# Designing a nanobody against a bifunctional RNase H/acid phosphatase

This site asks a binder to cover exposed leucines and valines while accommodating the charged side chains and polar backbone around them. Burying hydrocarbon is usually favorable, but a polar group stripped of its water needs a new partner. The surface belongs to a bifunctional RNase H/acid phosphatase from the Microgenomates group, possibly a single domain of it.

Target sequence: MSTLTIHTDGGSRGNPGPAACAAVFLNPDREVVYSTSRYLGHTTNNEAEYRGVILALETILADLNKYSEFSSLQFVLDSELVVFQLTGRYKIKNTNLQQLATTTHQLIRQINKPTSFTHVKRHLNTLPDELLNQELDRH

Starting nanobody: QVQLVESGGGLVQAEGSLRLSCLVSGDVSRPYIMGWYRQAPGKQREFVARILSGGSTKYADSVRGRFTISKDNSKKTLYLQMGSLQPEDTAVYYCRLLSDRPYWGQGTQVTVSS

This is the structural model for those sequences.
Amino acid sequence: MSTLTIHTDGGSRGNPGPAACAAVFLNPDREVVYSTSRYLGHTTNNEAEYRGVILALETILADLNKYSEFSSLQFVLDSELVVFQLTGRYKIKNTNLQQLATTTHQLIRQINKPTSFTHVKRHLNTLPDELLNQELDRH
Amino acid sequence: QVQLVESGGGLVQAEGSLRLSCLVSGDVSRPYIMGWYRQAPGKQREFVARILSGGSTKYADSVRGRFTISKDNSKKTLYLQMGSLQPEDTAVYYCRLLSDRPYWGQGTQVTVSS
């Protein structure tokens, strides 16, 4: 029984503005076993945060055998809004965020592993933050 | 805490080779990512290569196929093997460890003469 811990982040320079997202995959020993980032074009901070979660889920779905040893997924974000929207604690009023949340839940169903979301303070989410900024600097 | 000390830079002719080393001292907690960056005169610091704890690597397009990043956990040392060096590789090369915050070395000068 082992958990894949996934730290995600997303952000924009301007809101909206040039945006990117990133994901960092940790095994139970807290070793980084994968990382990825993606430029998003122009979008909002909140949309970029959702797209970080979606990027990680798409990555897992594209290579289910690689991640088959993990029986559950734990997402870690520094966005309280996204975590509480995905866990049902906040109602989602924004239509774009509603669509992103729907996509997120659809991907979770396809992967078919127990999945949790945890909010942390920004200083505990440094790795994906740095990766997304590197992605922005390249564009 | 954490300190990074680069060595192995110097002057080399085009098409030559160098190996950079980065000695890591202090307590480094997981998770972390290590890598190399460089800064040429008048340019912004740019990514060169990174290596994950599990050994997975990534390279900038400009150095792919010519540079190899590696690590030796027992010696707490990160390496960058640089081959087929060209004048445009001239820069100060920095070792970087990203964990609770980014840690940088002091840099080592690499100069490639034509």

Numbering runs sequentially along each chain, without an antibody scheme. On the target, a loop at Asp29 to Val32 leads into a strand at Val33 to Ser37, and a helix presents Thr126, Leu127, Glu130, Leu131 and Gln134. All structures and changes in binding described here are computed, and none has been checked at the bench. Each round modifies the reference, meaning the best nanobody so far, and is compared with it.

Round 1. What does Ser53Tyr do in CDR2, where the small serine rests against target Glu31? Result: Predicted affinity falls sharply. The variant has no reliable modeled placement, so its contacts are unknown, but the ring may be too bulky to sit beside the target loop.

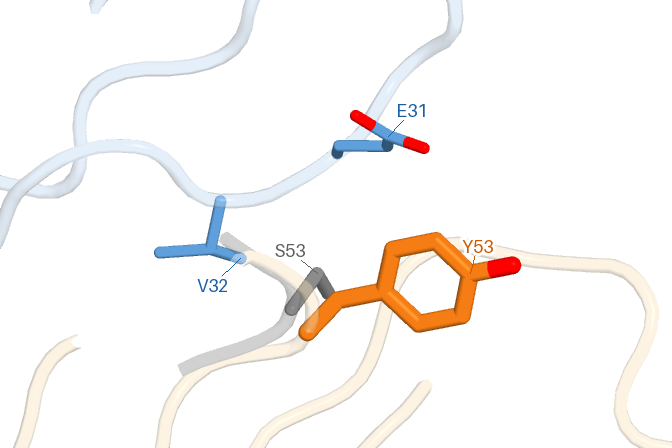
Ser53Tyr overlaid on the reference pose, with the old side chain gray, the new one orange, and target Glu31 and Val32 blue. The close-ups each come from a single predicted structure, whose polar contacts are dashed; the description keeps to bonds found in a majority of the models.

Round 2. How does Tyr32Met + Ile33Leu + Ser53Gly fare? In CDR1, Tyr32 grazes target Val32 and Leu127 and Ile33 lies against Leu127, while Ser53 meets target Glu31. Result: There is a large decrease in predicted affinity. The binding geometry becomes uncertain, and the loss cannot be assigned to one substitution.

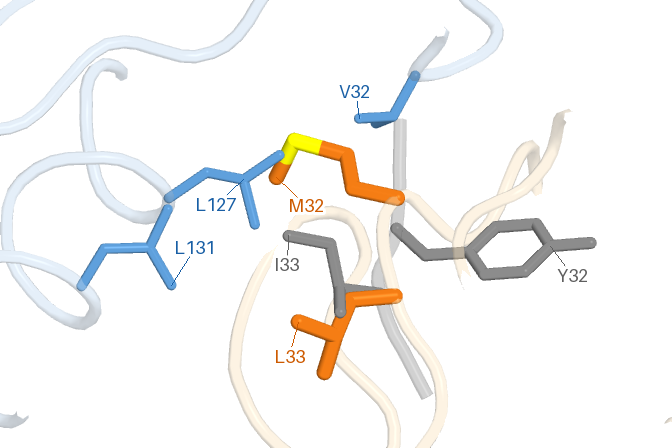
Tyr32Met + Ile33Leu overlaid on the reference pose, near target Val32, Leu127 and Leu131.

Round 3. What follows from Arg30His in CDR1? The binder's arginine forms a salt bridge with target Glu31, hydrogen-bonds to the Asp29 backbone and leans on the target's own Arg30. Result: Predicted affinity decreases. His30 keeps only a glancing contact with target Arg30. Shorter and mostly uncharged, histidine probably cannot supply the reach or charge that suits this acidic loop.

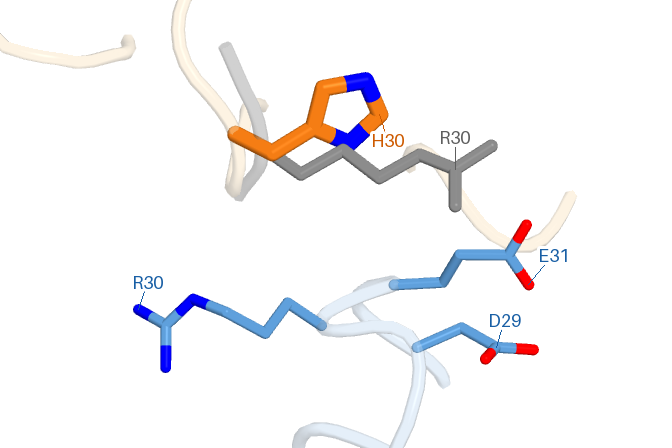
Arg30His beside target Asp29, Arg30 and Glu31.

Round 4. What about Arg30Trp + Arg50His? These replace the same loop-binding arginine and a CDR2 arginine that hydrogen-bonds to target Ser35. Result: Predicted affinity falls steeply, and no dependable complex emerges. Tryptophan cannot form the Glu31 salt bridge, which plausibly contributes, although the histidine may also matter.

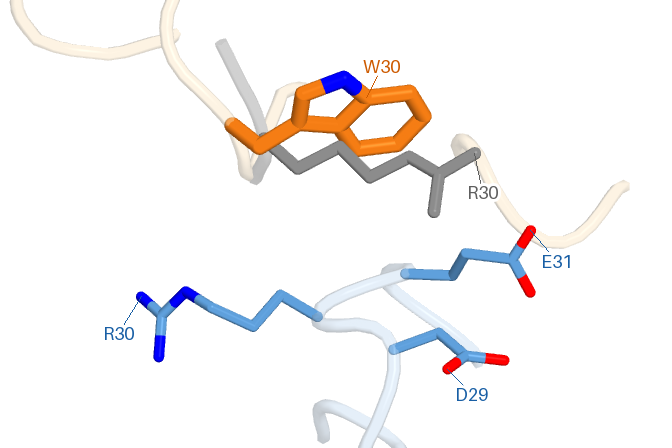
Arg30Trp with target Asp29, Arg30 and Glu31.

Round 5. What comes of Pro31Glu + Leu52Ile + Leu98Tyr, one substitution in each CDR? Pro31 sits against target Leu26 and Leu127, Leu52 against target Val32 and Tyr34, and Leu98 against target Leu127 and Glu130. Result: Predicted affinity decreases greatly. The new contacts cannot be read with confidence. A charge placed against two leucines is one possible cost among the three changes.

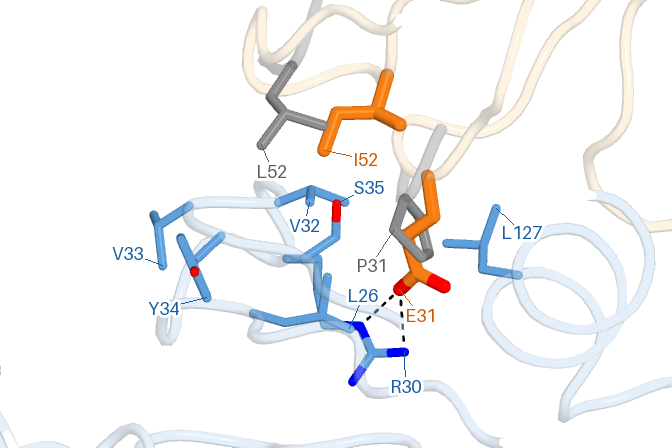
Pro31Glu + Leu52Ile among target Leu26, Val32, Tyr34 and Leu127.

Round 6. How does the interface respond to Asp100Met in CDR3? The aspartate uses its backbone to hydrogen-bond to target Thr126. Result: Predicted affinity is essentially unchanged, so the starting design remains the reference. Met100 settles against target Leu124, binder Ile33 reaches target Val32, and the backbone of binder Ser99 takes over the Thr126 bond. The exchange appears roughly even.

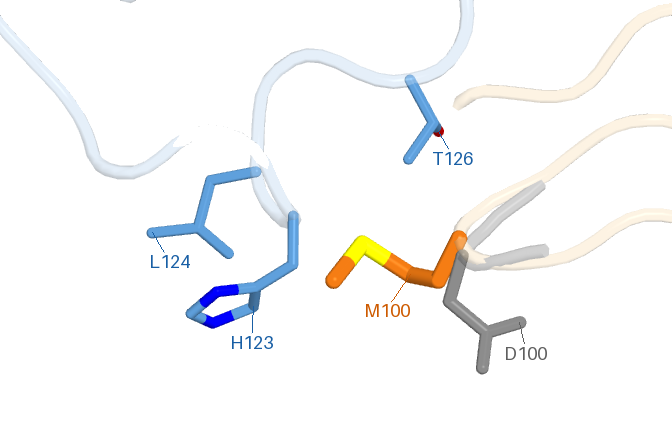
Asp100Met near target His123, Leu124 and Thr126.

Round 7. What happens when Leu98Asn puts an amide in place of the CDR3 leucine that touches target Leu127 and Glu130? Result: Predicted affinity falls. Asn98 hydrogen-bonds to target Thr126 and Glu130, binder Ile33 and Arg50 gain contact with target Leu131, and framework Phe47 meets target Gln134. These additions apparently fail to repay the lost nonpolar packing on Leu127, perhaps because the new hydrogen bonds merely replace bonds to water.

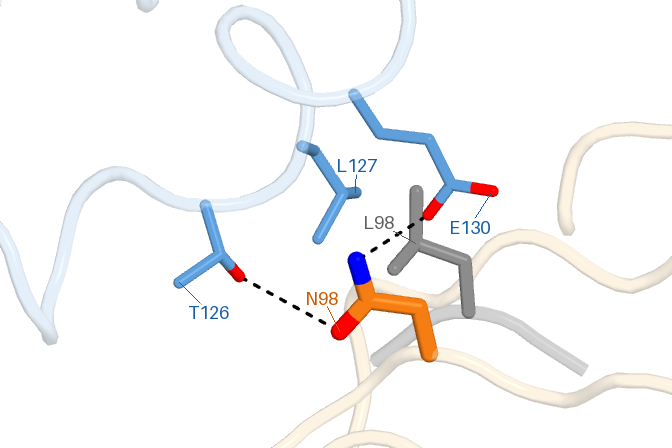
Leu98Asn facing target Thr126, Leu127 and Glu130.

Round 8. Where does Tyr32Val + Ser53Gly + Ser99Ile lead? Tyr32 brushes target Val32 and Leu127, Ser53 contacts target Glu31, and Ser99 in CDR3 skims target Thr126 and Leu127. Result: Predicted affinity falls far below the reference, with no trustworthy binding arrangement. Glycine may loosen CDR2, as it might in round 2, but neither round isolates it.

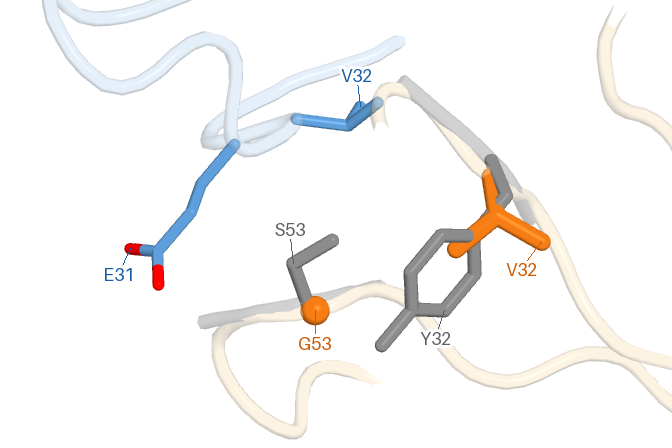
Tyr32Val + Ser53Gly with target Glu31 and Val32.

Round 9. What is the effect of Ser53Ala, which removes only the hydroxyl from the residue beside target Glu31? Result: The decrease in predicted affinity is large, and the nanobody's placement is uncertain. Together with round 1, this suggests a preference for a small, hydroxyl-bearing side chain, although the starting contacts do not explain why the hydroxyl matters.

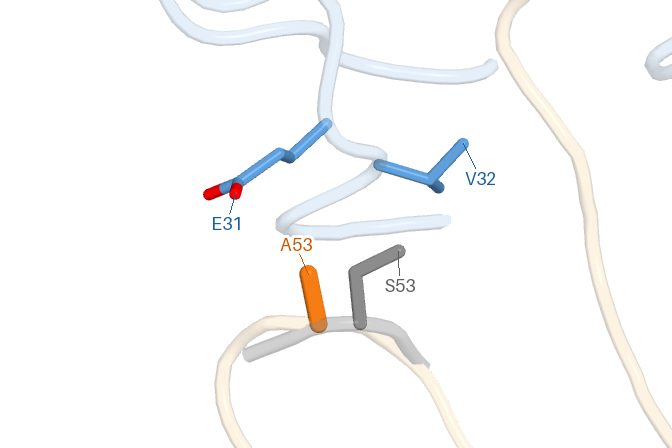
Ser53Ala next to target Glu31 and Val32.

Round 10. How does Tyr32Phe + Leu98Lys compare? Tyr32 lightly touches target Val32 and Leu127, and Leu98 lies on target Leu127 and Glu130. Result: Predicted affinity decreases. Lysine could in principle pair with Glu130, but the model is too uncertain to show contacts. Its charge may suit Leu127 poorly, and the lost tyrosine hydroxyl could also contribute.

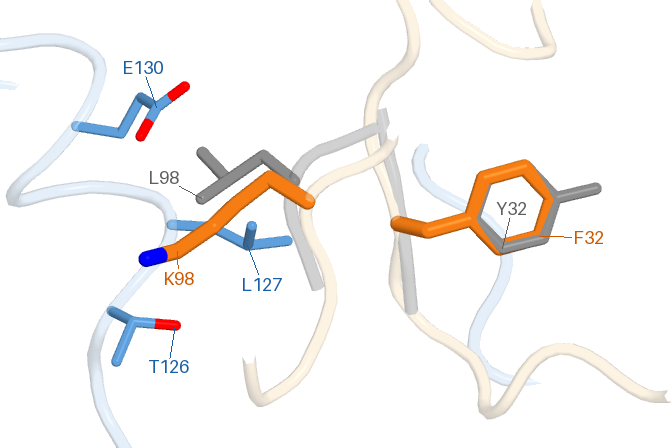
Tyr32Phe + Leu98Lys with target Thr126, Leu127 and Glu130.

Round 11. What does Ser56Asn do at a CDR2 position with no consistent target contact? Result: Predicted affinity rises, and this variant becomes the reference. Asn56 only brushes target Val33 and Tyr34, but binder Ile33 now meets target Val32, and binder Ser53 forms a backbone-to-backbone hydrogen bond with that valine. The benefit may be indirect, through better seating of CDR2.

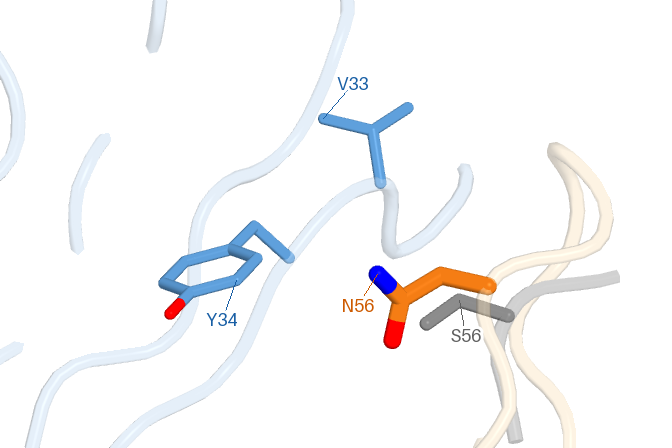
Ser56Asn beside target Val33 and Tyr34.

Round 12. What happens with Leu52Phe + Gly54Ser in CDR2? Leu52 contacts target Val32 and Tyr34, while Gly54 just reaches Val32. Result: Predicted affinity increases, and both substitutions join Asn56 in the reference. Phe52 spreads across target Val32 through Ser35, and Ser54 rests on Val33 and hydrogen-bonds to its backbone. Binder Lys58 trades its proximity to the like-charged target Arg138 for contact with Tyr34 and a bond to the Ser35 backbone. Binder Arg96 gains a hydrogen bond to target Gln134, while Arg50 loses its bond to Ser35. Fuller engagement of the strand probably helps, though the credit belongs to the pair.

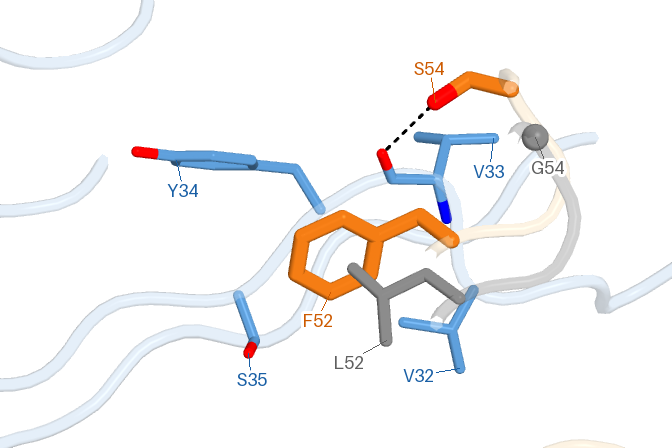
Leu52Phe + Gly54Ser along target Val32, Val33, Tyr34 and Ser35.

Round 13. What does Tyr32Ser + Leu98Phe bring? It removes a ring that grazes target Val32 and Leu127, and adds one where leucine meets target Leu127 and Glu130. Result: Predicted affinity falls markedly, leaving no credible docking geometry. Phenylalanine may fit the helix poorly, or Tyr32 may support the binder's own loops.

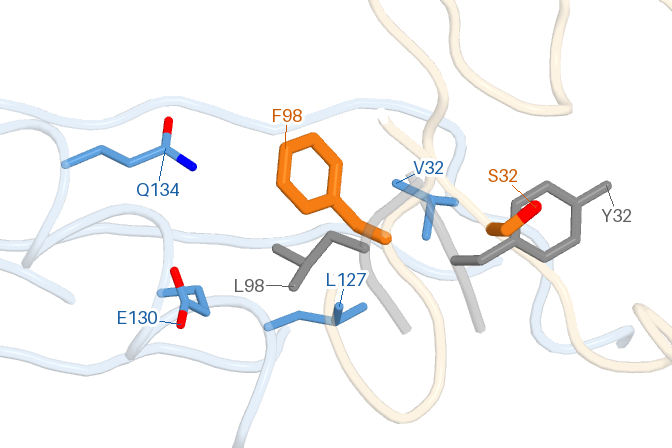
Tyr32Ser + Leu98Phe overlaid on the reference pose, with target Val32, Leu127, Glu130 and Gln134.

Round 14. How does Pro31Ile + Phe52Leu + Pro102Ala turn out? Pro31 now touches target Leu26, Arg30 and Leu127, Phe52 covers target Val32 through Ser35, and Pro102 in CDR3 meets target Glu130. Result: A steep fall in predicted affinity comes with an unresolved interface. Earlier references carry Leu52, so suspicion leans toward losing two prolines, which can hold loops in shape.

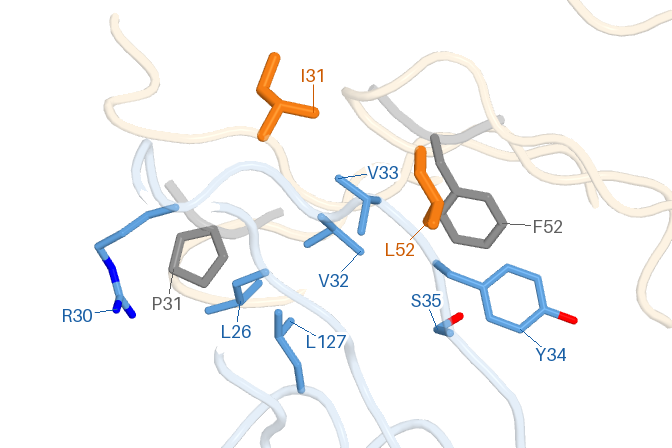
Pro31Ile + Phe52Leu overlaid on the reference pose, near target Leu26, Val32, Tyr34 and Leu127.

Round 15. What do the aromatic substitutions Pro31Tyr + Ser54Phe + Asn56Trp do? Pro31 nestles against target Leu26, Arg30 and Leu127, Ser54 bonds to the target Val33 backbone, and Asn56 skims target Val33 and Lys66. Result: Predicted affinity decreases sharply. No reliable contacts are available, but crowding and the loss of serine's hydroxyl are both plausible causes.

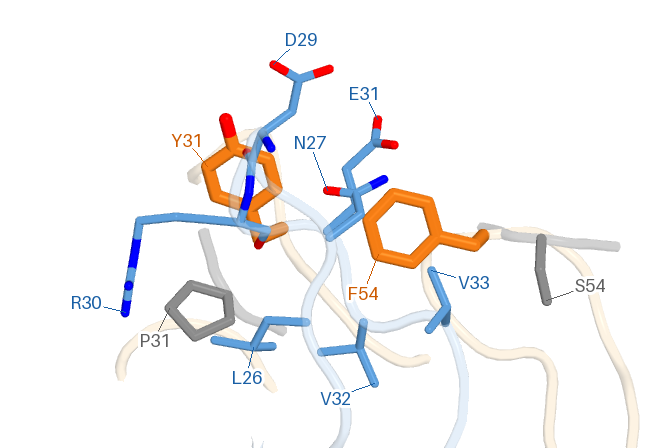
Pro31Tyr + Ser54Phe overlaid on the reference pose, near target Leu26, Arg30, Val32 and Val33.

Round 16. What follows from Phe52Val + Ser53Thr + Ser99Thr? Phe52 spans target Val32 through Ser35, Ser53 touches target Glu31 and bonds to the Val32 backbone through both backbone and side chain, and Ser99 grazes target Thr126 and Leu127. Result: Predicted affinity rises, and all three are kept. Val52 contacts only target Val32, Thr53 retains the Glu31 contact and the backbone pairing, and the Thr99 backbone bonds to target Thr126. Binder Ile33 gains target Val24 and Leu131, and framework Tyr37 bonds to target Glu130, while Lys58 loses its strand contacts and Arg96 its Gln134 bond. A closer fit against the helix may outweigh those losses, but no single substitution can be credited.

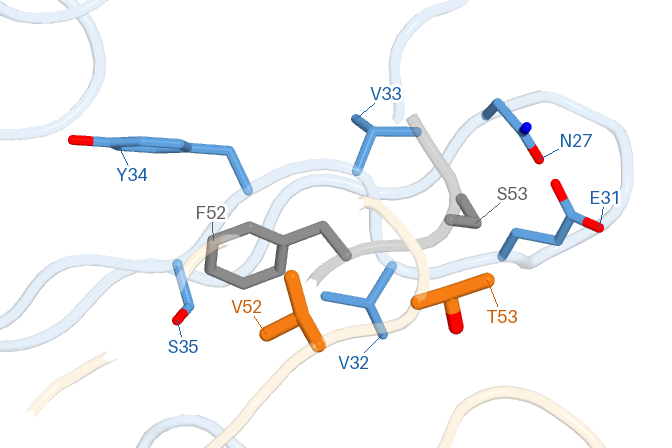
Phe52Val + Ser53Thr with target Glu31, Val32, Val33 and Tyr34.

The best design overall comes from round 16. It carries Leu52Val + Ser53Thr + Gly54Ser + Ser56Asn + Ser99Thr, and has a confidently modeled interface and much higher predicted affinity than the start.

Final nanobody: QVQLVESGGGLVQAEGSLRLSCLVSGDVSRPYIMGWYRQAPGKQREFVARIVTSGNTKYADSVRGRFTISKDNSKKTLYLQMGSLQPEDTAVYYCRLLTDRPYWGQGTQVTVSS

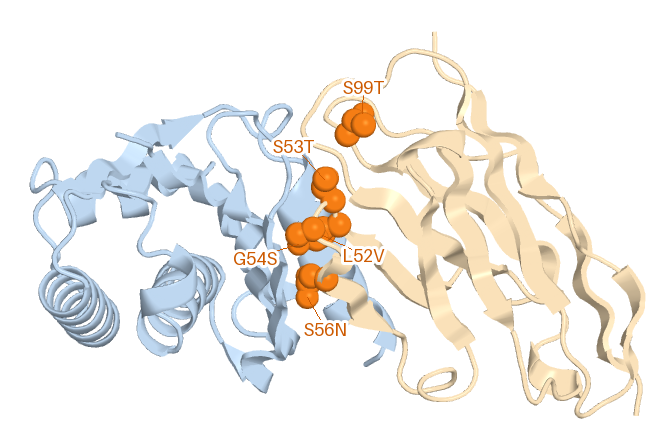
The whole final complex, with the target pale blue, the binder pale orange and side chains that differ from the start as orange spheres.

The predictions favor a compact nonpolar center, with binder Pro31, Ile33 and Leu98 gathered around target Leu127. Complementary charges surround it: binder Arg30 pairs with target Glu31, Arg96 with Glu130, Lys58 with Glu135, and Asp61 with Arg138. Of these charged positions, only Arg30 is tested by substitution.

In CDR2, the predictions favor modest side chains and hydrogen bonds to the target backbone. Serine or threonine at 53 pairs with target Val32, Ser54 with Val32 and Val33, and Asn56, in the final model, with Ser35. Position 52 accommodates nonpolar side chains of different sizes, depending on its neighbors.

The models argue against giving up binder Arg30, putting a polar residue at 98, or making position 53 bulky or stripping its hydroxyl. Replacing binder Pro31 or Tyr32 also looks risky, though that evidence comes only from combined substitutions.